# Shaping a minibinder against a Flavobacteriales acylphosphatase

The starting design is a helical minibinder of 86 residues that sets its helices 2 and 4 against an acylphosphatase from Flavobacteriales. Every structure and outcome described here is computed rather than measured.

Target sequence: MKSQKIKVRGTVQGVYFRKYTQAKAEELKLKGWVANRLDGSVDILAMGDSDTLEQFKKWLWTGSPGSMVGSVAAEETNPQELEGFSIIDTF

Starting design: SKEKIIEILIKLGEETEKEFKGIEDLEDKADFLLFVVRENDQKALIEKIEKKIGIGKFMLILKEKIKKAKTAKEAMKIFAEVALSL

Co-folded model of the target and the binder:
């Protein structure tokens, strides 16, 4: 199991990006969370196998129908004990 | 004009009341309002928000201020008032 912290920048707030991200992550059976950030970006924690995480990151460039994704930046992180994939409050 | 923008947003609130009422989470309500505004030809207002404080900070302020709003109409009036005060 791999764990990645991902920052998505662009027009990604007010376009249902978090909802579409949760749906995609659930489809891929990833664990983690997605949140809006005060700088206008979206942060994601995603845990799953390496190939699935690459599919997920590729999808993030598409995002929701109304989004315009300008960057997807990921870094490795330590896995956490989480169940499912949740939307959490802005932090 | 500011008065015209307020009227437009209030009308958008009235037109989307059913969808708004179906949303329980406060941050999701704020996200919905911005989505509706983006979809209804308010680019100049959105650009003003982005240049003045950024969408991220606006969304947090909006979320806090719409806590007491019971209808989409009330929430959109708050949206307009916050945006126009920038």
């Amino acid at each position: 199991m791999k764990s990645q912290k991902i920052k998505v920048r662009g027009t990604v707030q007010g376009v249902y990006f978090r909802k579409y991200t949760q749906a995609k992550a659930e489809e891929l059976k990833l664990k983690g969370w997605v949140a809006n950030r005060l700088d206008g970006s979206v942060d994601i924690l995603a845990m799953g196998d390496s190939d699935t995480l690459e599919q997920f990151k590729k999808w993030l460039w598409t995002g929701s129908p109304g989004s315009m994704v300008g960057s997807v930046a990921a870094e490795e992180t330590n896995p956490q004990e989480l169940e499912g994939f949740s939307i959490i409050d802005t932090f | 004009s500011k008065e015209k923008i307020i009227e437009i947003l209030i009308k958008l609130g009235e037109e989307t009341e059913k969808e708004f009422k179906g949303i329980e989470d406060l941050e999701d309500k704020a996200d919905f309002l911005l989505f509706v505004v983006r979809e209804n030809d308010q680019k100049a207002l959105i650009e003003k928000i982005e240049k003045k404080i950024g969408i991220g900070k606006f969304m947090l302020i909006l979320k806090e201020k719409i806590k007491k709003a019971k209808t989409a109409k009330e929430a959109m009036k708050i949206f307009a008032e916050v945006a126009l005060s920038l």

Helix 2 lies along the target's loop from Q13 to Y16. The binder's D31 hydrogen-bonds to that loop's backbone, with L34 and F35 packed alongside, while its E27 and D28 form salt bridges with the target's R18 and, for D28, K19. On helix 4, the binder's K57 and L60 meet the target's L38.

Each trial makes one or two replacements in the parent, the best design so far. Replacements always refer to binder residues.

## Helices 2 and 3

Trial 1. What happens when F35M exchanges an aromatic ring on helix 2 for a flexible chain?

Result: The variant is a better predicted binder than the starting design and becomes the parent. M35 keeps the packing that F35 had on the target's Y16 and adds a backbone-to-backbone hydrogen bond with its G14. The binder's F32 now reaches Y16 too. A slimmer side chain may let the helix settle closer to the loop.

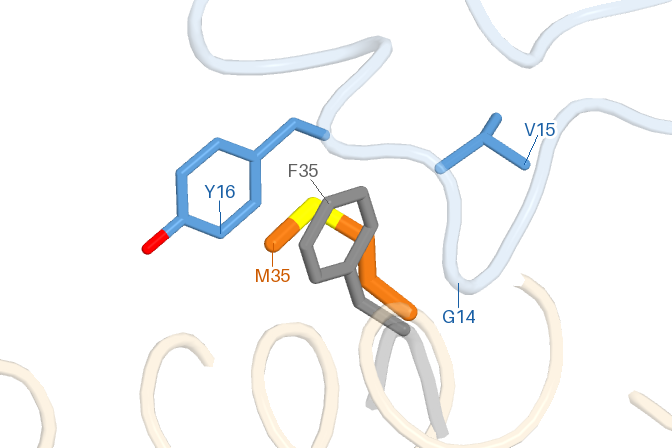
F35M beside target G14, V15 and Y16, with the old side chain gray, the new one orange and the target's residues blue. These views use one predicted model apiece and draw its polar contacts as dashes; the text follows the consensus of the predictions, so the two can differ.

Trial 2. Does reversing a charge on helix 3 with K51E matter?

Result: The variant scores about level with the parent, which stays. Neither lysine nor glutamate makes lasting contact with the target here, which probably explains the indifference.

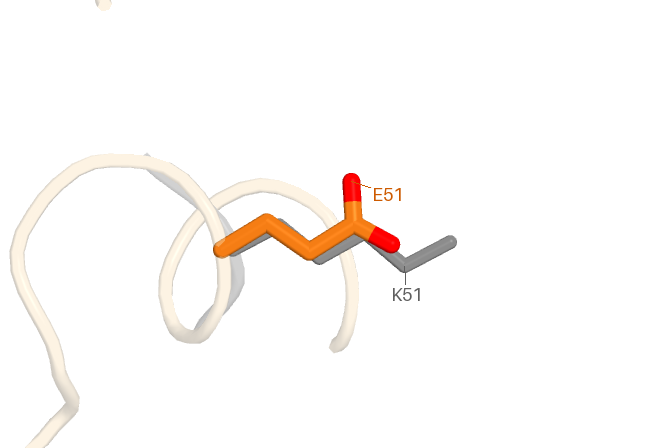
K51E, with no target residue near enough to be drawn.

## Helix 4 and its neighbours

Trial 3. How does the binder take L34F + M59E, a ring on helix 2 and an acid on helix 4?

Result: It scores far below the parent, and both replacements are dropped. L34 rested on the target's G14 and M59 grazed its Q13, but the variant has no reliable placement. The ring could crowd the loop, or the charge could be poorly accommodated; the pair cannot tell us which.

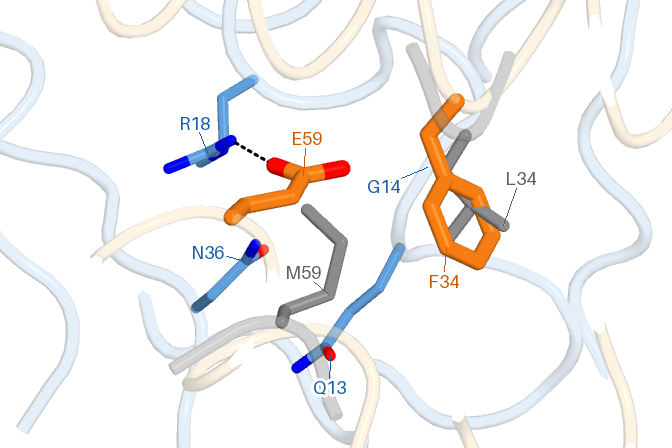
L34F + M59E with target Q13, G14, R18 and N36.

Trial 4. What follows from D25L + L60K, in the loop before helix 2 and on helix 4?

Result: This is a better predicted binder, and both replacements carry forward. D25 sat near the target's similarly charged D89, whereas neutral L25 just brushes I87. K60 extends the old leucine's packing on target L38 to T90.

Helix 2 adjusts as well. The binder's D31 takes up a salt bridge with target R18 as D28 loses one, D28 packs against target Y16 and K19, and E27 gives up its hydrogen bonds to target T90. Reduced repulsion and longer reach are both plausible reasons for the gain.

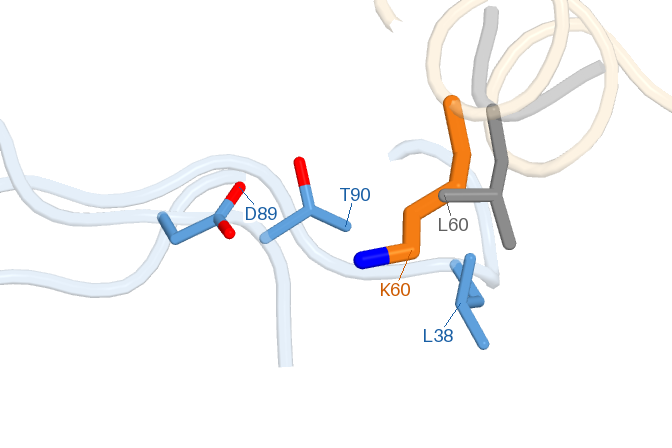
L60K with target L38, D89 and T90.

Trial 5. What does K60F do at the same helix 4 position?

Result: The variant scores above the parent and takes its place. Phenylalanine touches the same target residues as lysine, L38 and T90, and the backbone hydrogen bond between binder K57 and target L38 reappears. A broad, nonpolar ring probably covers the leucine and the threonine's methyl group better than a flexible, charged chain.

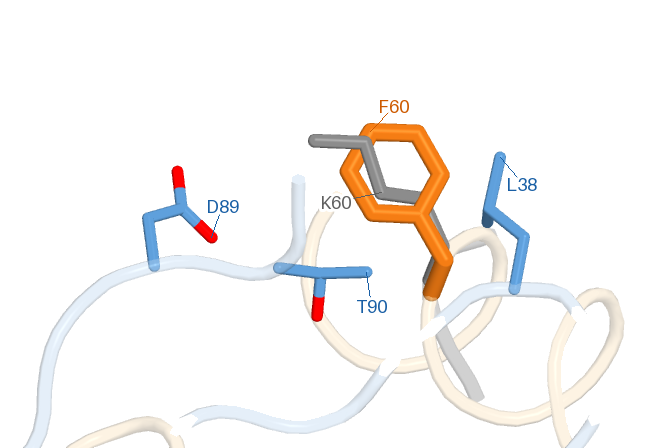
K60F with target L38, D89 and T90.

Trial 6. How does I55H, a polar ring on helix 4, fare?

Result: It makes a far poorer predicted binder, so I55 stays. Both side chains only skim the target's Q13, and the contacts do not explain the drop.

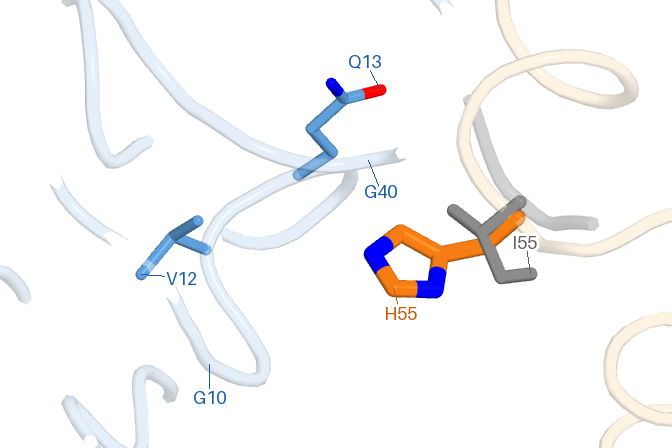
I55H with target G10, V12, Q13 and G40.

## The face toward the target's Y16 and R18

Trial 7. What comes of shortening two helix 2 side chains with E27D + F32V?

Result: The pair scores far below the parent and is set aside. D27 keeps the backbone hydrogen bond and packing with target R18, and even adds a salt bridge, but no longer reaches I87. V32 still touches target Y16. Elsewhere, binder D28 leaves target K19 and binder M59 leaves G14. Lost packing may outweigh the new charge pair, though neither replacement can be singled out.

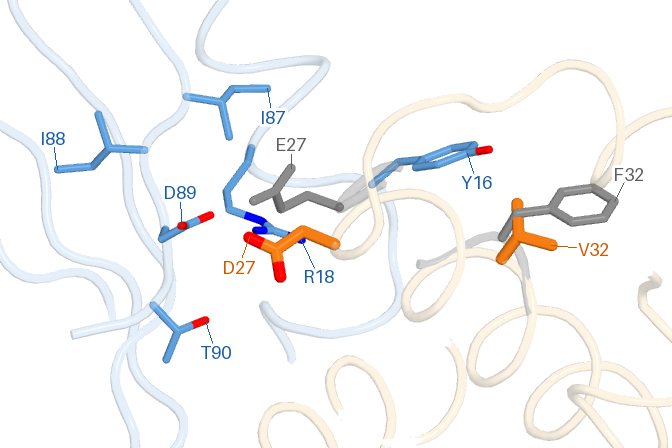
E27D + F32V with target Y16, R18, I87, I88, D89 and T90.

Trial 8. What about M35I + E50N, a branched chain on helix 2 and an amide on helix 3?

Result: A better predicted binder emerges, and it becomes the parent. I35 packs on target V15 and Y16, as M35 does in the outgoing parent, while position 50 stays clear of the target. The binder's R38 moves its hydrogen bond from the backbone of target Q13 to that of G14, and I55 settles on Q13. Binder D31 loses its bond to G14, and D28 its packing on Y16. Isoleucine may seat the helix more snugly, but a contribution from N50 cannot be excluded.

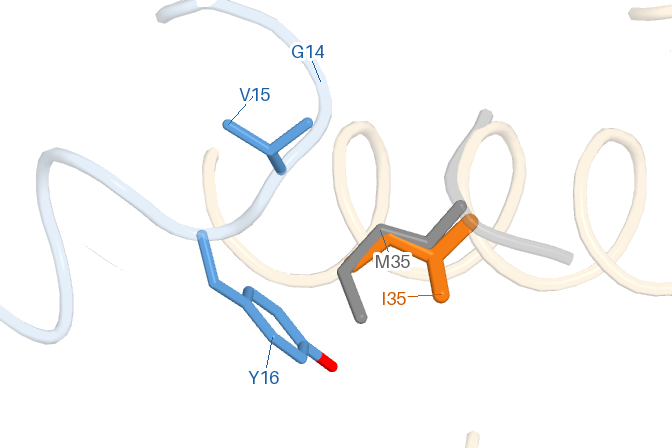
M35I with target G14, V15 and Y16.

## Around the target's G14

Trial 9. On helix 2, how does D31G + L34F compare with the parent?

Result: It scores far below, and neither replacement is kept. In the parent, D31 packs on target G14 and Y16, hydrogen-bonds to the Y16 backbone and pairs with R18, while L34 covers G14. The variant cannot be placed with confidence. Glycine removes the carboxylate and tends to loosen helices, but the added ring could also be responsible.

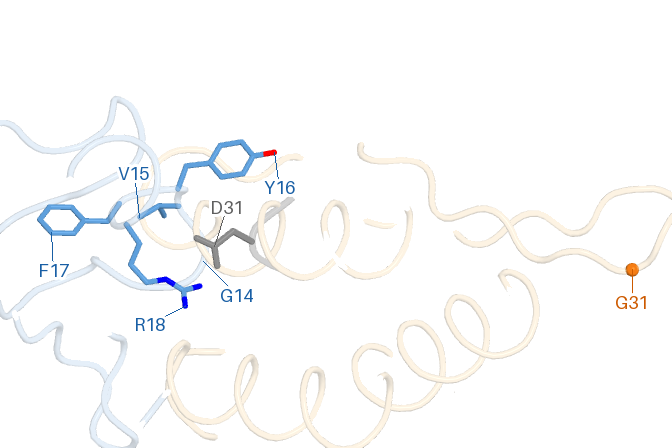
D31G laid onto the parent's pose, with target G14, V15, Y16, F17 and R18.

Trial 10. What does M59Y, a phenol ring on helix 4, bring?

Result: The variant is a far poorer predicted binder, and M59 remains. Y59 keeps methionine's contact with target G14 and adds packing and a hydrogen bond to R18, while binder D28 gains a salt bridge with K19. However, the binder's E27, F32 and I55 lose their packing on target I87, Y16 and Q13, respectively. The bulky ring seems to make its own contacts at the expense of the wider fit.

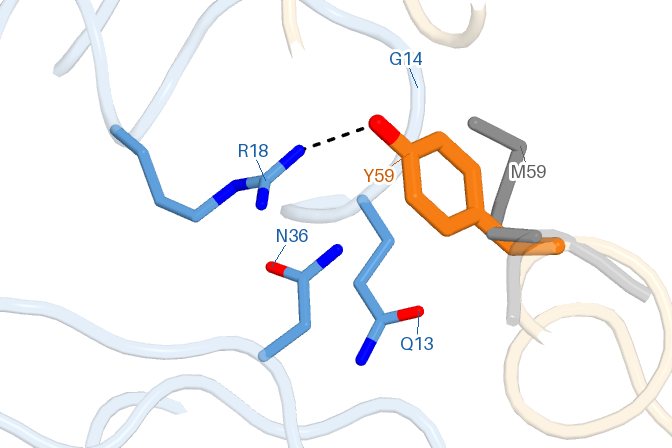
M59Y with target Q13, G14, R18 and N36.

Trial 11. How does the design respond to D31S alone?

Result: It scores far below the parent, which keeps D31. No dependable binding arrangement is found. Serine can hydrogen-bond, but it is shorter and uncharged. This single change suggests that the carboxylate, engaging both the target's Y16 backbone and R18, anchors the interface.

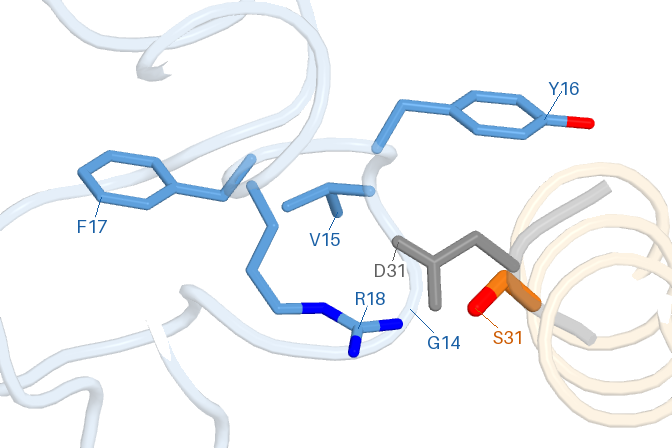
D31S with target G14, V15, Y16, F17 and R18.

Trial 12. What happens with F32V + M59Y, smaller on helix 2 and larger on helix 4?

Result: This is a far poorer predicted binder, and the parent stands. V32 hardly reaches the target's Y16, where F32 packed. Y59 again touches target G14 and hydrogen-bonds to R18. Binder D31 gains a bond to the G14 backbone, and D28 trades packing on K19 for a salt bridge, but packing on target I87 and Q13 disappears. Since M59Y alone already costs heavily, valine's share is unclear.

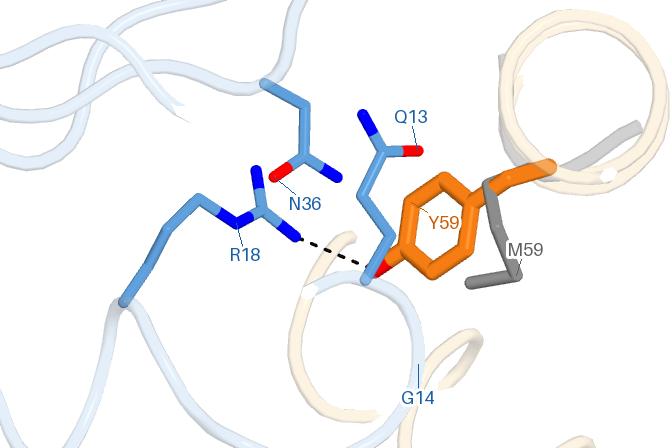
M59Y with target Q13, G14, R18 and N36.

## The face toward the target's L38, D89 and T90

Trial 13. What is the effect of F60V, which keeps this helix 4 position nonpolar but makes it smaller?

Result: Valine scores far below phenylalanine, so F60 stays. V60 touches target T90 but loses L38, and the backbone bond from binder K57 to L38 goes too. Easing the like-charge approach of binder E64 to target D89 does not compensate. The position appears to need enough size to span L38 and T90.

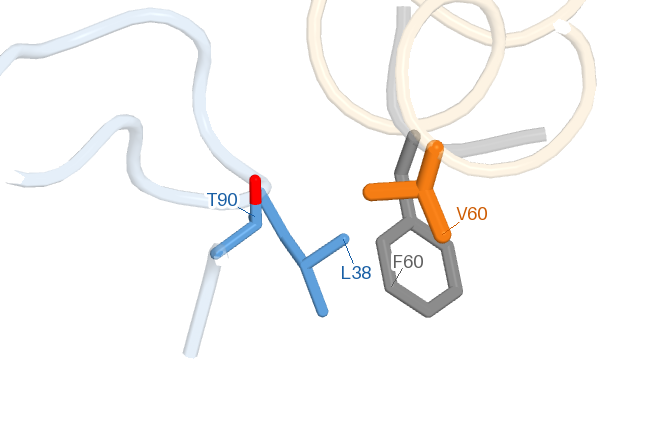
F60V with target L38 and T90.

Trial 14. How do G56Y + K63R, both on helix 4, turn out?

Result: They give a far poorer predicted binder and are discarded. The variant has no well-defined position on the target. In the parent, G56 lies in light contact with target Q13, R37, L38 and G40, and K63 forms a salt bridge with D89. Arginine preserves the charge, so a tyrosine crowding the glycine's space is the likelier cause, though it is not tested alone.

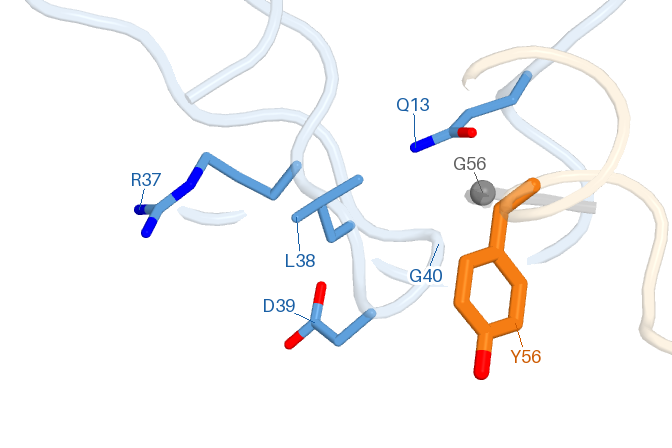
G56Y with target Q13, R37, L38, D39 and G40.

Trial 15. What if D31A + K63Y removes a charge from each contacting helix?

Result: The variant scores far below the parent and goes no further. Its placement is uncertain. Alanine cannot make D31's side-chain bonds to the target's Y16 backbone and R18, and tyrosine cannot reproduce K63's salt bridge with D89. Given trial 11, losing D31 could be enough by itself.

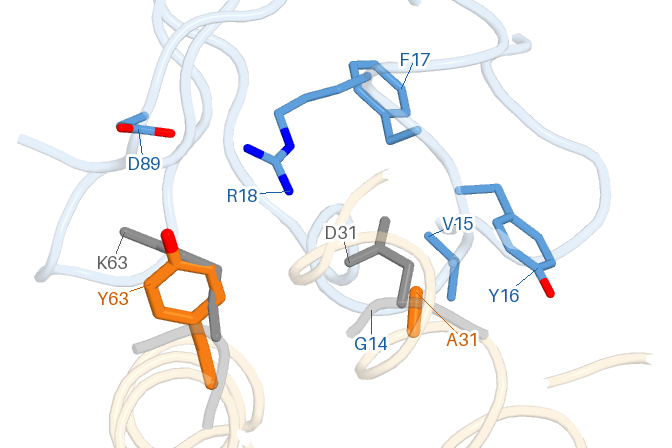
D31A + K63Y with target G14, V15, Y16, F17, R18 and D89.

## Along helix 2 and across to helix 4

Trial 16. How does D28I + M59Y, with a nonpolar residue early in helix 2, compare?

Result: It is a far poorer predicted binder, so the parent is unchanged. D28 lay against target K19 and M59 against G14, but no trustworthy complex is obtained for the variant. Removing an acid beside a lysine may hurt, although M59Y prevents a separate judgment.

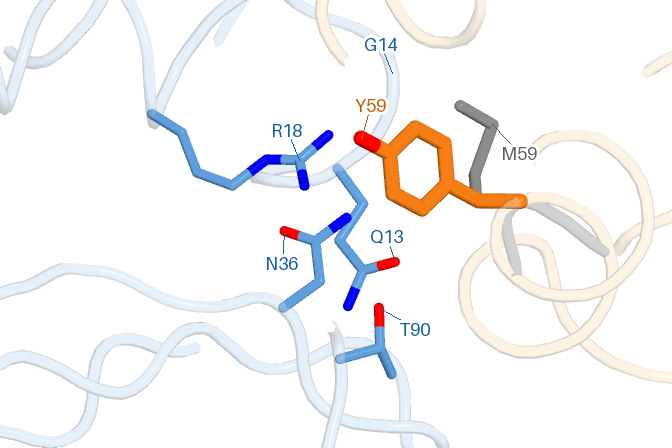
M59Y laid onto the parent's pose, with target Q13, G14, R18, N36 and T90.

Trial 17. What do two tyrosines on helix 2, D31Y + L34Y, produce?

Result: The variant scores far below the parent and is not retained. It docks differently, with both positions leaving the G14 loop. Y31 packs on the target's Y20, A23 and E27 and hydrogen-bonds to that glutamate, while Y34 packs on target A23 and bonds to E26. The original site probably cannot accept both rings in place of the acid and the leucine.

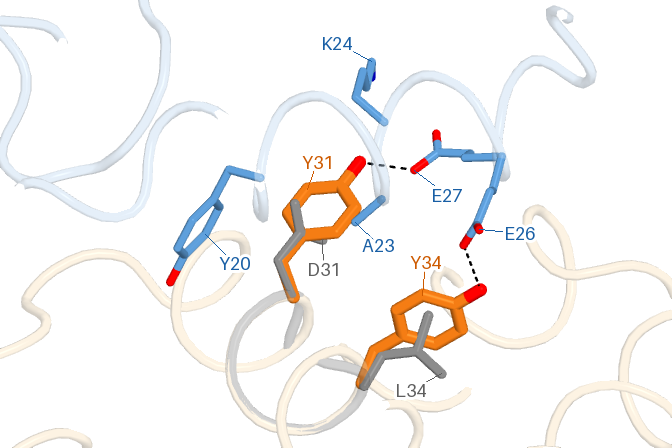
D31Y + L34Y with the old binder laid onto the new pose, beside target Y20, A23, K24, E26 and E27.

Trial 18. What changes when L34N puts a polar residue of similar size on helix 2?

Result: Predicted binding is about the same, and the parent keeps L34. N34 still packs on target G14 and adds a hydrogen bond to its backbone, while binder R38 loses its own bond there. One bond apparently substitutes for the other.

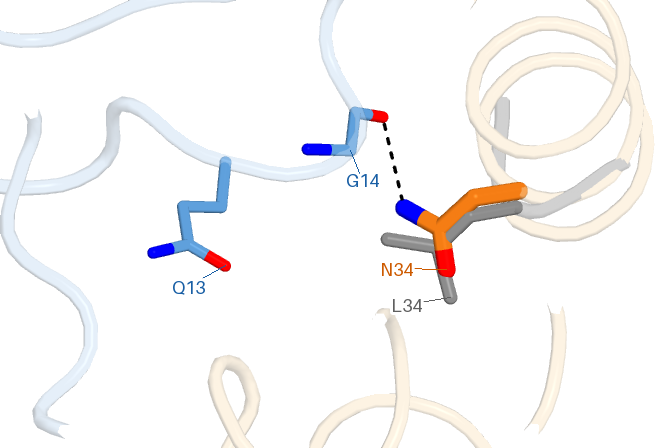
L34N with target Q13 and G14.

Trial 19. How does E27K, a charge reversal early in helix 2, perform?

Result: The variant is a far poorer predicted binder, and E27 is kept. The glutamate packed on target R18 and I87, with a backbone hydrogen bond to R18, and lay near the acidic D89. Lysine might seem to suit D89, yet the model finds no convincing placement. Repulsion from R18 is a plausible reason.

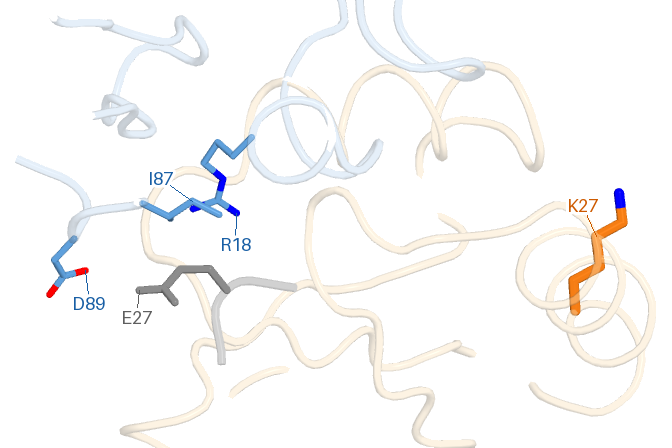
E27K laid onto the parent's pose, with target R18, I87 and D89.

## What this target wants from a binder

The best design comes from trial 8 and differs from the start by D25L + F35I + E50N + L60F. It is a far better predicted binder than the starting design, and its interface is modelled with confidence.

Final design: SKEKIIEILIKLGEETEKEFKGIELLEDKADFLLIVVRENDQKALIEKINKKIGIGKFMFILKEKIKKAKTAKEAMKIFAEVALSL

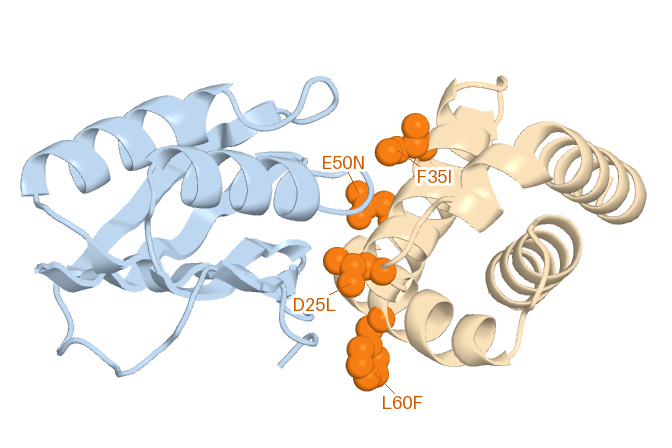
The whole final complex, with the target pale blue, the binder pale orange and the side chains that differ from the start as orange spheres.

The predictions favor an aspartate at binder position 31, meeting the target's Y16 backbone and R18, and a glutamate at 27, lying against R18 and I87. They favor an aliphatic residue at 35 over target V15 and Y16, and a large nonpolar ring at 60 across L38 and T90. Binder position 34 accepts leucine or asparagine, while 59 prefers methionine to tyrosine and 55 prefers isoleucine to histidine.

Evidence from paired replacements is weaker, but supports keeping the binder's L25, D28, F32, G56 and K63, and being wary of rings at 34 and 56. Above all, the predictions argue against removing the acid at 31, putting a positive charge at 27, shrinking 60, or gaining a local hydrogen bond at the cost of packing across the interface.